# Changing a minibinder against a Pseudofrankia helix-turn-helix protein

The target is a helix-turn-helix domain protein from Pseudofrankia.

Target sequence: MAANRTSTSVRTPLPHELREERRQAGRTQREVADEMDWSESKIYRIEKGEVGISTTDLKALLSYYRVTDEDRISYLIRMRRAGREAGPPGS

Starting minibinder sequence: MEKYELVEVELDLEEDPVLFIVLENKDERVEVVFNLDEGEASITVYRGGKEKRKRKRAPNLDALFELFKGRLSEEVIEKIREKFNQ

In silico complex, binder last:
Amino acid sequence: MAANRTSTSVRTPLPHELREERRQAGRTQREVADEMDWSESKIYRIEKGEVGISTTDLKALLSYYRVTDEDRISYLIRMRRAGREAGPPGS
Amino acid sequence: MEKYELVEVELDLEEDPVLFIVLENKDERVEVVFNLDEGEASITVYRGGKEKRKRKRAPNLDALFELFKGRLSEEVIEKIREKFNQ
């Protein structure tokens, strides 16, 4: 049963939220890869929830997306921490 | 000369269509992000602890396969086509 708020939205929200922040910032995955000195595979996997993101990289990414609301930033960092502690086995 | 085995293939349609492919042989692992609308493949090759990244034009799936110059078996090609066409 899918929630109707974001169509087929993900129940572990950080990867989806990062994709949405990128889209709202008008950036492509290639532009992110170039900015962060990542492979395009890495940004793809982060947004799918297949690989984690460090707090340092998360802050740099949000700065690049021009996310300045401190409550939003704190929320996303808390989501990262919660996902890491409850993360998938073998990640 | 050495052919790749298919490790993973995924079609992501949430945004622009992207075909994500992971290939591997005893020397290398290759990860491909293929943007179908842009006709471009971002290819990352991991070999001997080193990472090389390249971008190649590939206007369609057959052009993508040509970038590997016969290092994909017919079985691997068919599996990727099946994922692309589902």
């Amino acid at each position: 049963m899918a929630a109707n708020r974001t169509s087929t939205s993900v129940r572990t929200p950080l990867p989806h939220e990062l994709r949405e922040e990128r889209r709202q910032a008008g950036r492509t995955q290639r532009e992110v890869a170039d900015e962060m000195d990542w492979s395009e595979s890495k940004i793809y996997r982060i947004e799918k929830g297949e690989v984690g993101i460090s707090t340092t990289d998360l802050k740099a990414l949000l700065s690049y997306y021009r996310v300045t609301d401190e409550d939003r930033i704190s929320y996303l960092i808390r989501m990262r921490r919660a996902g890491r502690e409850a993360g998938p086995p073998g990640s | 000369m050495e052919k790749y085995e298919l490790v993973e293939v995924e079609l992501d349609l949430e945004e622009d269509p992207v075909l994500f492919i992971v290939l591997e042989n005893k020397d290398e692992r290759v990860e491909v992000v293929f943007n179908l609308d842009e006709g471009e493949a971002s290819i990352t090759v991991y070999r001997g602890g080193k990472e090389k990244r390249k971008r190649k034009r590939a206007p369609n799936l057959d052009a993508l396969f040509e970038l590997f110059k016969g290092r994909l078996s017919e079985e691997v090609i068919e599996k990727i086509r099946e994922k692309f066409n589902q």

All structures and binding outcomes here are computed predictions, not measurements.

1. The first candidate is E15D/F20Y. In the binder, loop residue E15 forms a salt bridge with target R22 and rests against R23, while F20, on strand 2, lies against target S41, Y44 and R45. Predicted binding is improved, and this candidate becomes the running best. D15 pairs with both R22 and R23 and touches R19, despite lying near the acidic E47. Y20 keeps the ring contacts and adds hydrogen bonds to S41 and R45. Either change could account for the gain, since both add polar contacts while preserving the old ones.

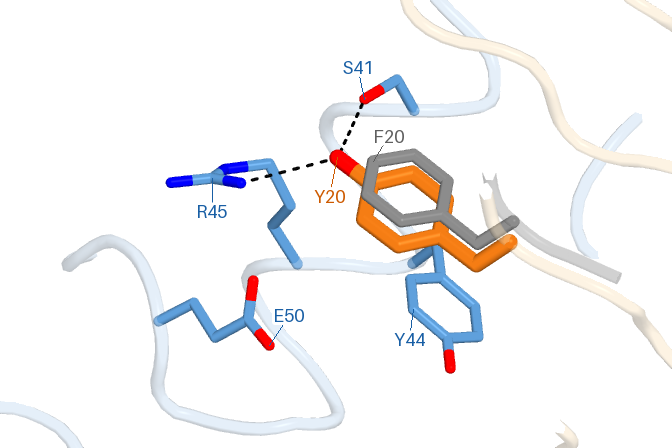
F20Y is shown beside target S41, Y44, R45 and E50, with the old side chain gray, the new one orange and target residues blue. These views use one predicted model apiece and draw its polar contacts as dashes; the description keeps to bonds found in a majority of the models.

2. Y20D/E31R replaces the new tyrosine and a strand 3 glutamate, both of which hydrogen-bond to target S41. The pair is computed to be strongly unfavorable and is dropped. The binder can no longer be placed reliably on the target. Aspartate lacks the ring that covers target Y44, and arginine may bring positive charge too close to target R45, but the two effects cannot be separated.

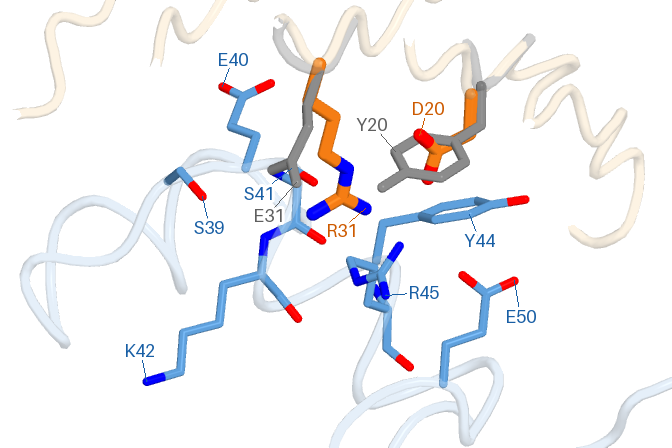
Y20D/E31R is superimposed on the earlier design's pose, near target S41, Y44 and R45.

3. R29Y changes a strand 3 arginine that sits near the like-charged target R45. The modelled interaction gets weaker, so R29 stays. Y29 makes no lasting contact with the target, and binder Y20 loses its hydrogen bond to S41. Any relief from repulsion may be outweighed by this disturbance of a neighbor.

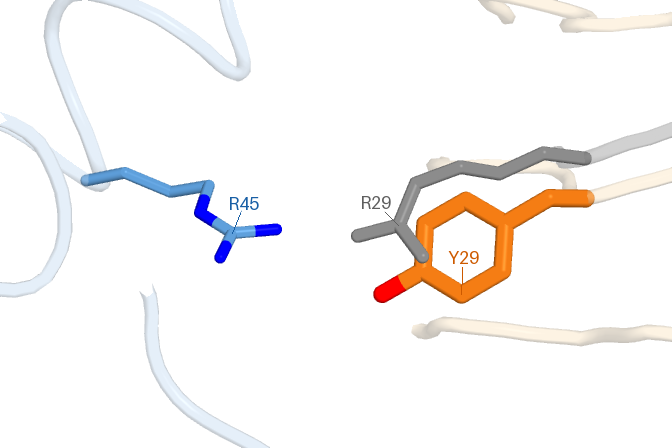
R29Y is shown with target R45.

4. D15N/R29M removes two binder charges: D15, which pairs with target R22 and R23, and R29, near target R45. The candidate underperforms badly in silico and is set aside. Its binding position is uncertain. Asparagine resembles aspartate in shape but cannot form salt bridges, which is a plausible cost beside these arginines, although the change at position 29 may also contribute.

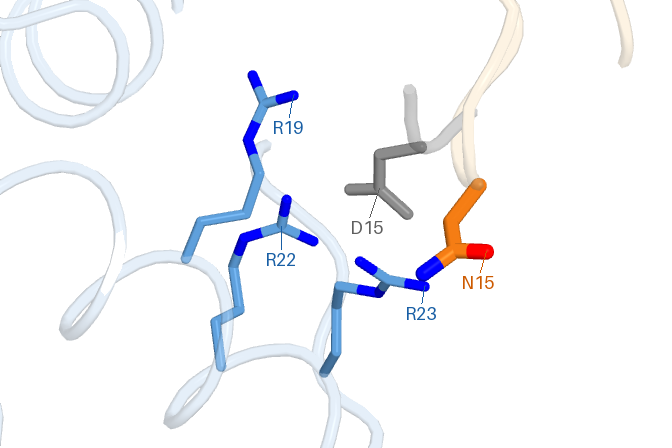
D15N is shown with target R19, R22 and R23.

5. Next comes E10A/R55E. Binder E10, on strand 1, hydrogen-bonds to target Y44 and pairs with K48, while R55, on strand 5, pairs with target D34 and E40 and lies against R30. Predicted binding is sharply reduced, and neither change is kept. A10 only grazes Y44. E55 gains a salt bridge to R30 but faces the negative charge of target E40, and binder D15 and V33 also lose some contact. The new ion pair apparently cannot repay these losses.

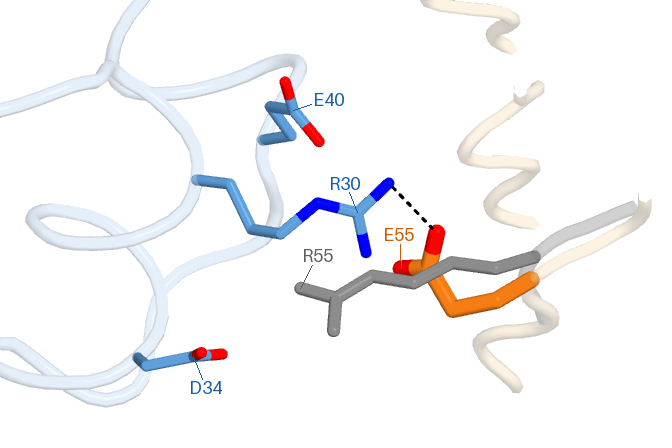
R55E is shown with target R30, D34 and E40.

6. E10L/R53L puts leucine at two charged binder positions. E10 engages target Y44 and K48. R53, on strand 5, pairs with target D37, hydrogen-bonds to the backbone of D37 and W38, and rests on W38 and S39. The combination is predicted to be very harmful and is discarded. No dependable arrangement of the complex emerges, perhaps because leucine can supply neither the charges nor the hydrogen bonds.

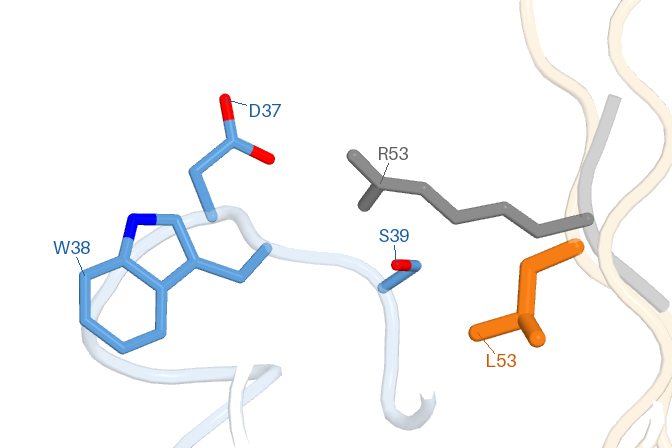
R53L is shown with target D37, W38 and S39.

7. In D12F/E40K, the affected binder residues are D12 on strand 1, which bridges target R19 and K48 and touches Y44, and E40 on strand 4, which pairs with target R30. The modelled interaction gets much weaker, leaving the running best in place. The model cannot settle on a bound position. Phenylalanine removes the acid between basic target residues, and lysine would put a positive charge near R30, so either could be responsible.

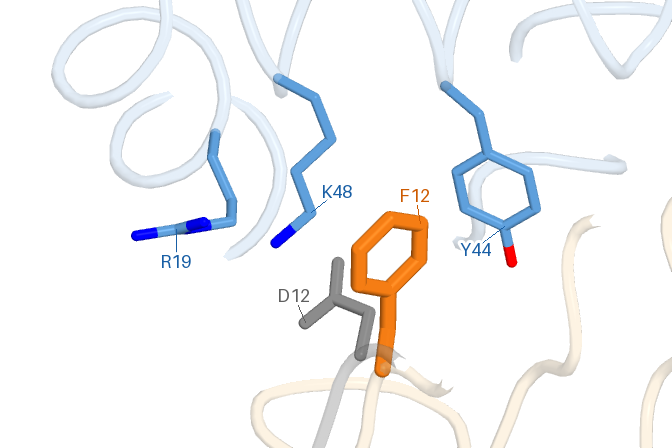
D12F is shown with target R19, Y44 and K48.

8. E31K/E40N alters binder E31, hydrogen-bonded to target S41, and binder E40, paired with target R30. This candidate falls far behind in silico and is not retained. Again the placement is unreliable. Both candidates with a basic residue at position 31 have fared poorly, which would fit repulsion from target R45, but each carries a second change.

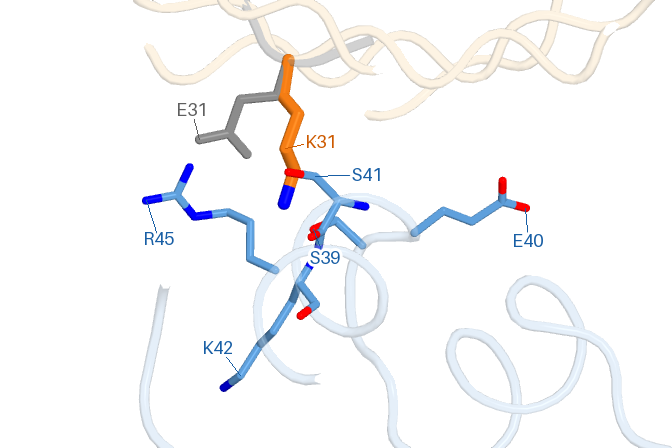
E31K is superimposed on the earlier design's pose, near target S39, S41, K42 and R45.

9. R57P changes a strand 5 residue that has no persistent contact with the target. Predicted binding is essentially unchanged, and the running best keeps R57. The proline also stays clear of the target. Elsewhere, binder D15 loses its contact with R19 and its salt bridge to R23, and binder S42 loses its hydrogen bond to target E40, suggesting that these interactions are not essential.

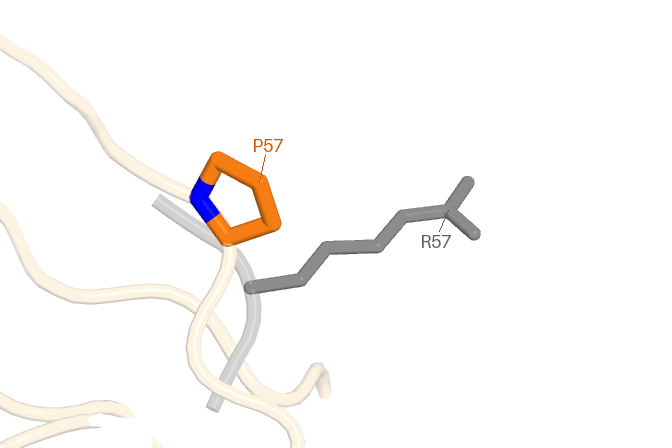
R57P is shown with no target residue close enough to be drawn.

10. K26P/S42A combines a change at binder K26, a loop residue with no regular target partner, with one at S42 on strand 4, which touches and hydrogen-bonds to target E40. The candidate outperforms the running best in silico and takes its place. P26 remains out of contact, and A42 still rests against target E40 without the hydrogen bond. The contacts do not explain the gain. Proline might stiffen the loop, or alanine might fit better, but neither is tested alone.

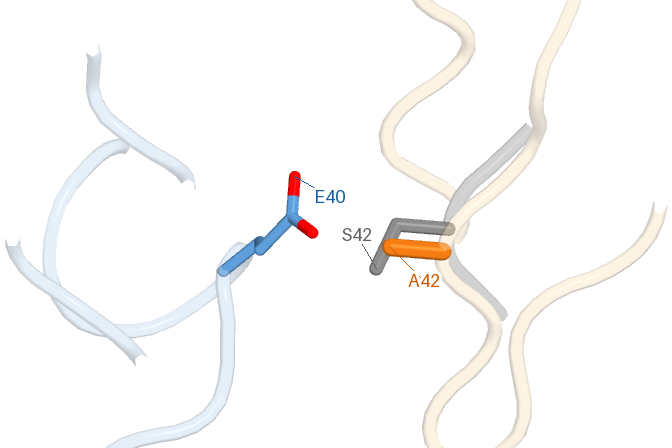
S42A is shown with target E40.

11. E14Y/R53S replaces binder E14, a loop residue paired with target R19 and close to the acidic E20, and R53, which holds the target's D37–S39 loop. The result is computed to be highly unfavorable, so both changes are dropped. Y14 lies against target H16 and R19 and hydrogen-bonds to E20, but S53 only brushes S39, and binder Y20 loses some contact with S41. The tyrosine's new contacts seem insufficient to offset the salt bridges and backbone bonding given up.

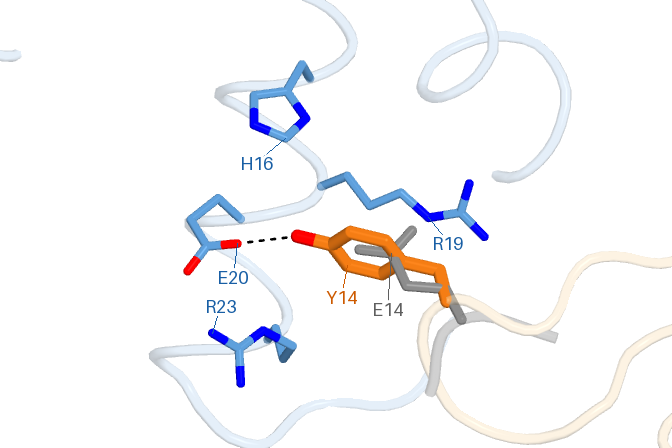
E14Y is shown with target H16, R19, E20 and R23.

12. E10L/D12E changes neighboring acids on binder strand 1. Both pair with target K48 and contact Y44, and D12 also pairs with R19. Predicted binding drops steeply, and the running best stands. The complex has no trustworthy pose. Leucine removes a charge, while glutamate keeps one but extends it by a carbon, so both lost chemistry and altered reach are possible causes.

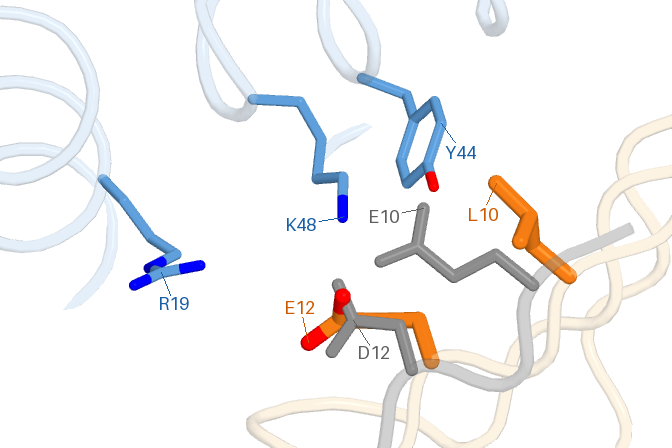
E10L/D12E is shown with target R19, Y44 and K48.

13. D12E/Y20V alters binder D12, between target R19 and K48, and Y20, which spans target S41, Y44 and R45. The modelled interaction becomes far weaker, and the candidate is rejected. E12 retains K48 and Y44 but loses R19, V20 reaches only Y44, and binder E10 loses its bonds to Y44 and K48. New links from binder E8 to target R45 and from binder D16 to the backbone of target Q29 do not compensate. The longer acid, the missing ring or both may shift the fit.

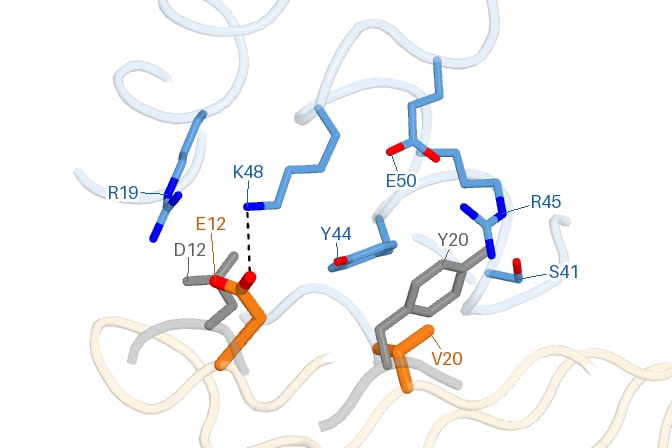
D12E/Y20V is shown with target R19, S41, Y44, R45 and K48.

14. E10L is now tested alone. The binder's glutamate bonds to target Y44 and K48 but also sits near the like-charged E50. The change is predicted to be severely harmful, so E10 stays. L10 makes only glancing contact with Y44 and E50, although binder D15 gains a salt bridge to R19. The glutamate's bonds appear to be worth more than the repulsion costs, and their loss could be enough to explain candidates 6 and 12.

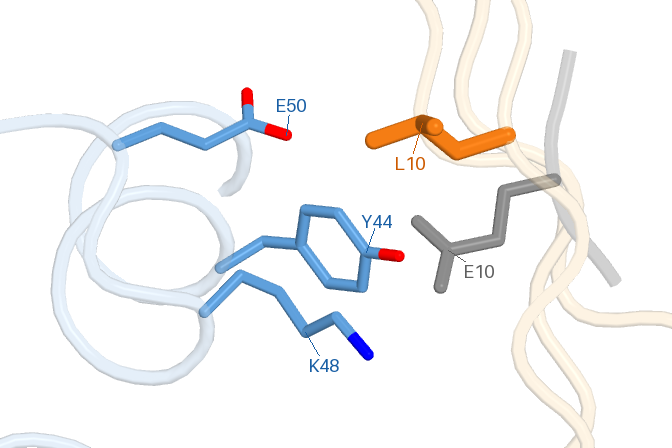
E10L is shown with target Y44, K48 and E50.

15. E40I replaces the binder's strand 4 glutamate, the partner of target R30. This change is computed to be favorable and joins the running best. I40 has little contact with R30, but binder E38, in the adjacent loop, now forms a salt bridge to it. The handover probably makes the original charge dispensable, and isoleucine, being β-branched, may suit the strand well.

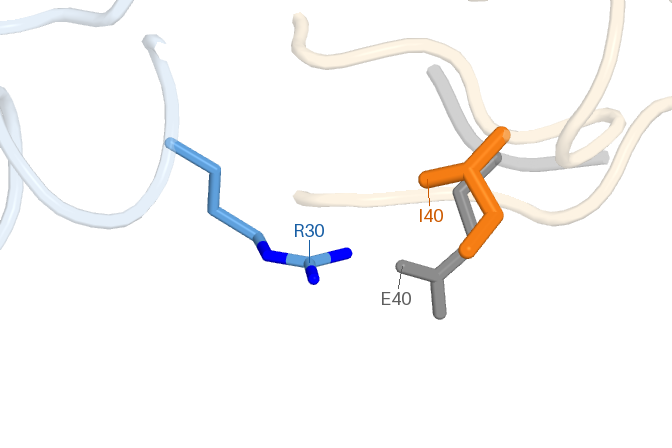
E40I is shown with target R30.

16. D12Q/R55Y replaces binder D12, paired with target R19 and K48, and R55, paired with target D34 and E40. The candidate underperforms by a wide margin in silico and is not carried forward. Its position on the target is poorly defined. Glutamine and tyrosine can form hydrogen bonds, but neither carries the charge that these sites seem to favor.

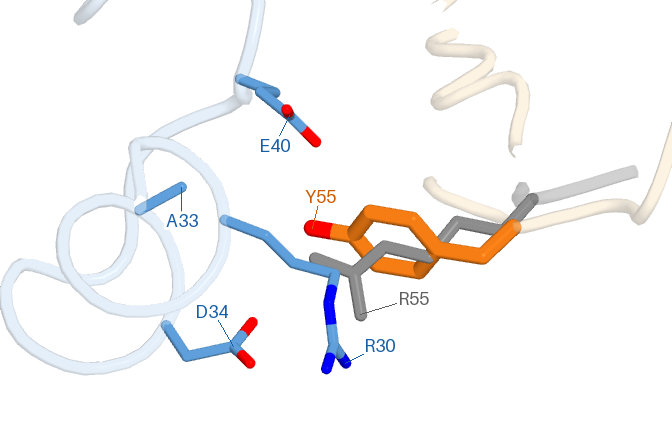
R55Y is shown with target R30, A33, D34 and E40.

17. E8L/R53A changes binder E8, on strand 1 near the like-charged target E50, and R53, bonded to target D37 and the backbone of W38. Predicted binding is greatly reduced, so both original residues remain. L8 scarcely meets E50, A53 loses touch with the target, and binder E10 no longer pairs with K48. Losing the arginine is the likelier cause, given the other poor candidates lacking it, although it is never changed alone.

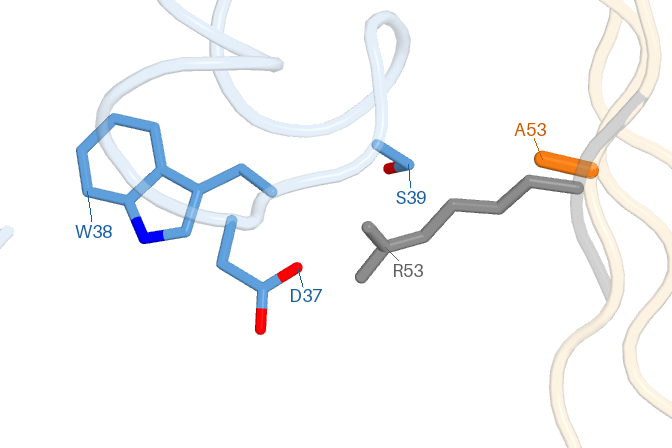
R53A is shown with target D37, W38 and S39.

18. R55M changes only the binder arginine that lies along target R30 and pairs with target D34 and E40. The modelled interaction weakens greatly, and R55 is retained. Methionine preserves the contact with R30 but cannot form the salt bridges. This points to the positive charge as the important feature, consistent with the candidates carrying glutamate or tyrosine here.

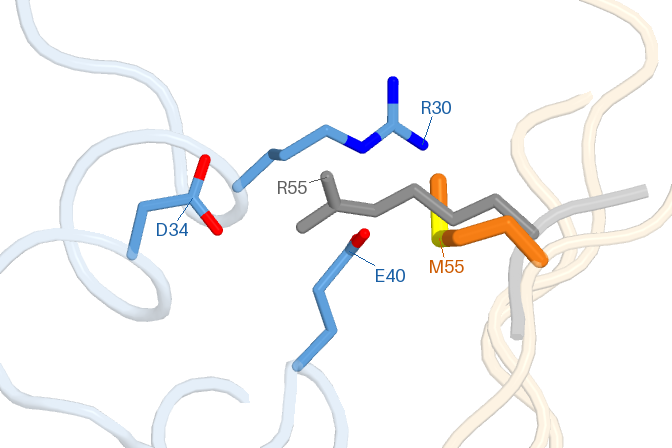
R55M is shown with target R30, D34 and E40.

19. E10I puts a β-branched side chain in place of the binder glutamate that bonds to target Y44 and K48. The change is predicted to be harmful and is not adopted. I10 only skims Y44 and E50, while binder D12 gains a hydrogen bond to Y44. That bond may explain why the loss is milder than with leucine, but no nonpolar residue tried here restores the pairing with K48.

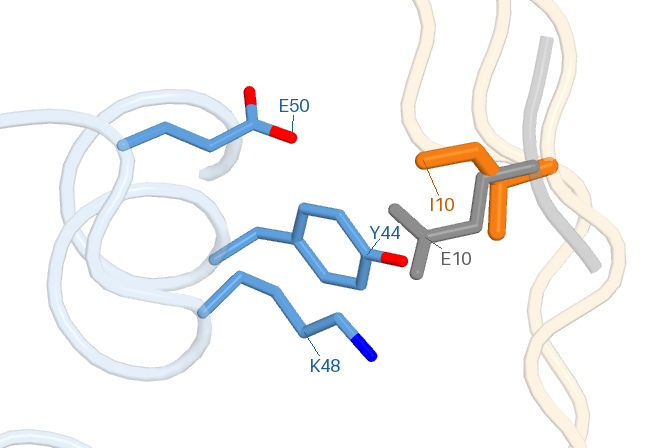
E10I is shown with target Y44, K48 and E50.

The best design overall is candidate 15, which carries E15D/F20Y/K26P/E40I/S42A. Its predicted binding is much improved over the starting design, and its interface is modelled with confidence.

Final sequence: MEKYELVEVELDLEDDPVLYIVLENPDERVEVVFNLDEGIAAITVYRGGKEKRKRKRAPNLDALFELFKGRLSEEVIEKIREKFNQ

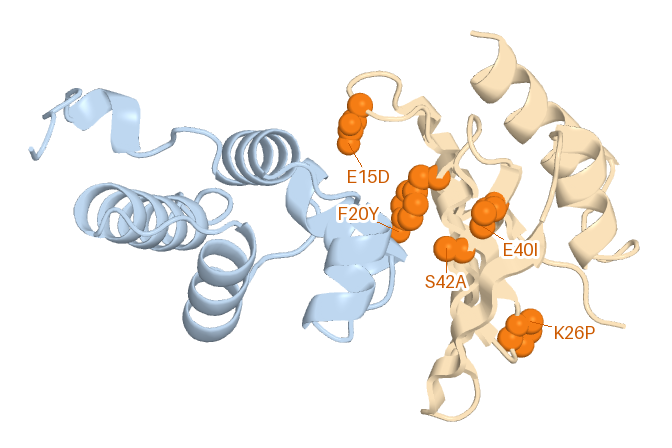
The final complex is shown with the target pale blue, the binder pale orange and the side chains that differ from the start as orange spheres.

The predictions favor a binder whose charges complement the target's patch by patch. Single changes give the clearest support to glutamate at binder position 10, for target Y44 and K48, and arginine at 55, for target D34 and E40. Paired changes also suggest keeping arginine at 53 for the target's D37–S39 loop, aspartate at 12 between target R19 and K48, and acids at 14 and 15 for target R19, R22 and R23.

Between these charged patches, the favored binder has tyrosine at 20 across target S41, Y44 and R45, with E31 also hydrogen-bonding to S41. Binder V18, V33, A42 and T44 add close contacts with the target's S39–Y44 stretch. Position 40 is predicted to do better as isoleucine, with binder E38 available to pair with target R30.

The predictions argue against nonpolar residues at binder position 10 and against removing the charge at 55. More tentatively, they disfavor small side chains at 20 or 53 and positive charge at 31. A nearby like charge is not sufficient reason to replace a residue, since binder E10 and R29 both have one and both outperform their tested replacements in silico.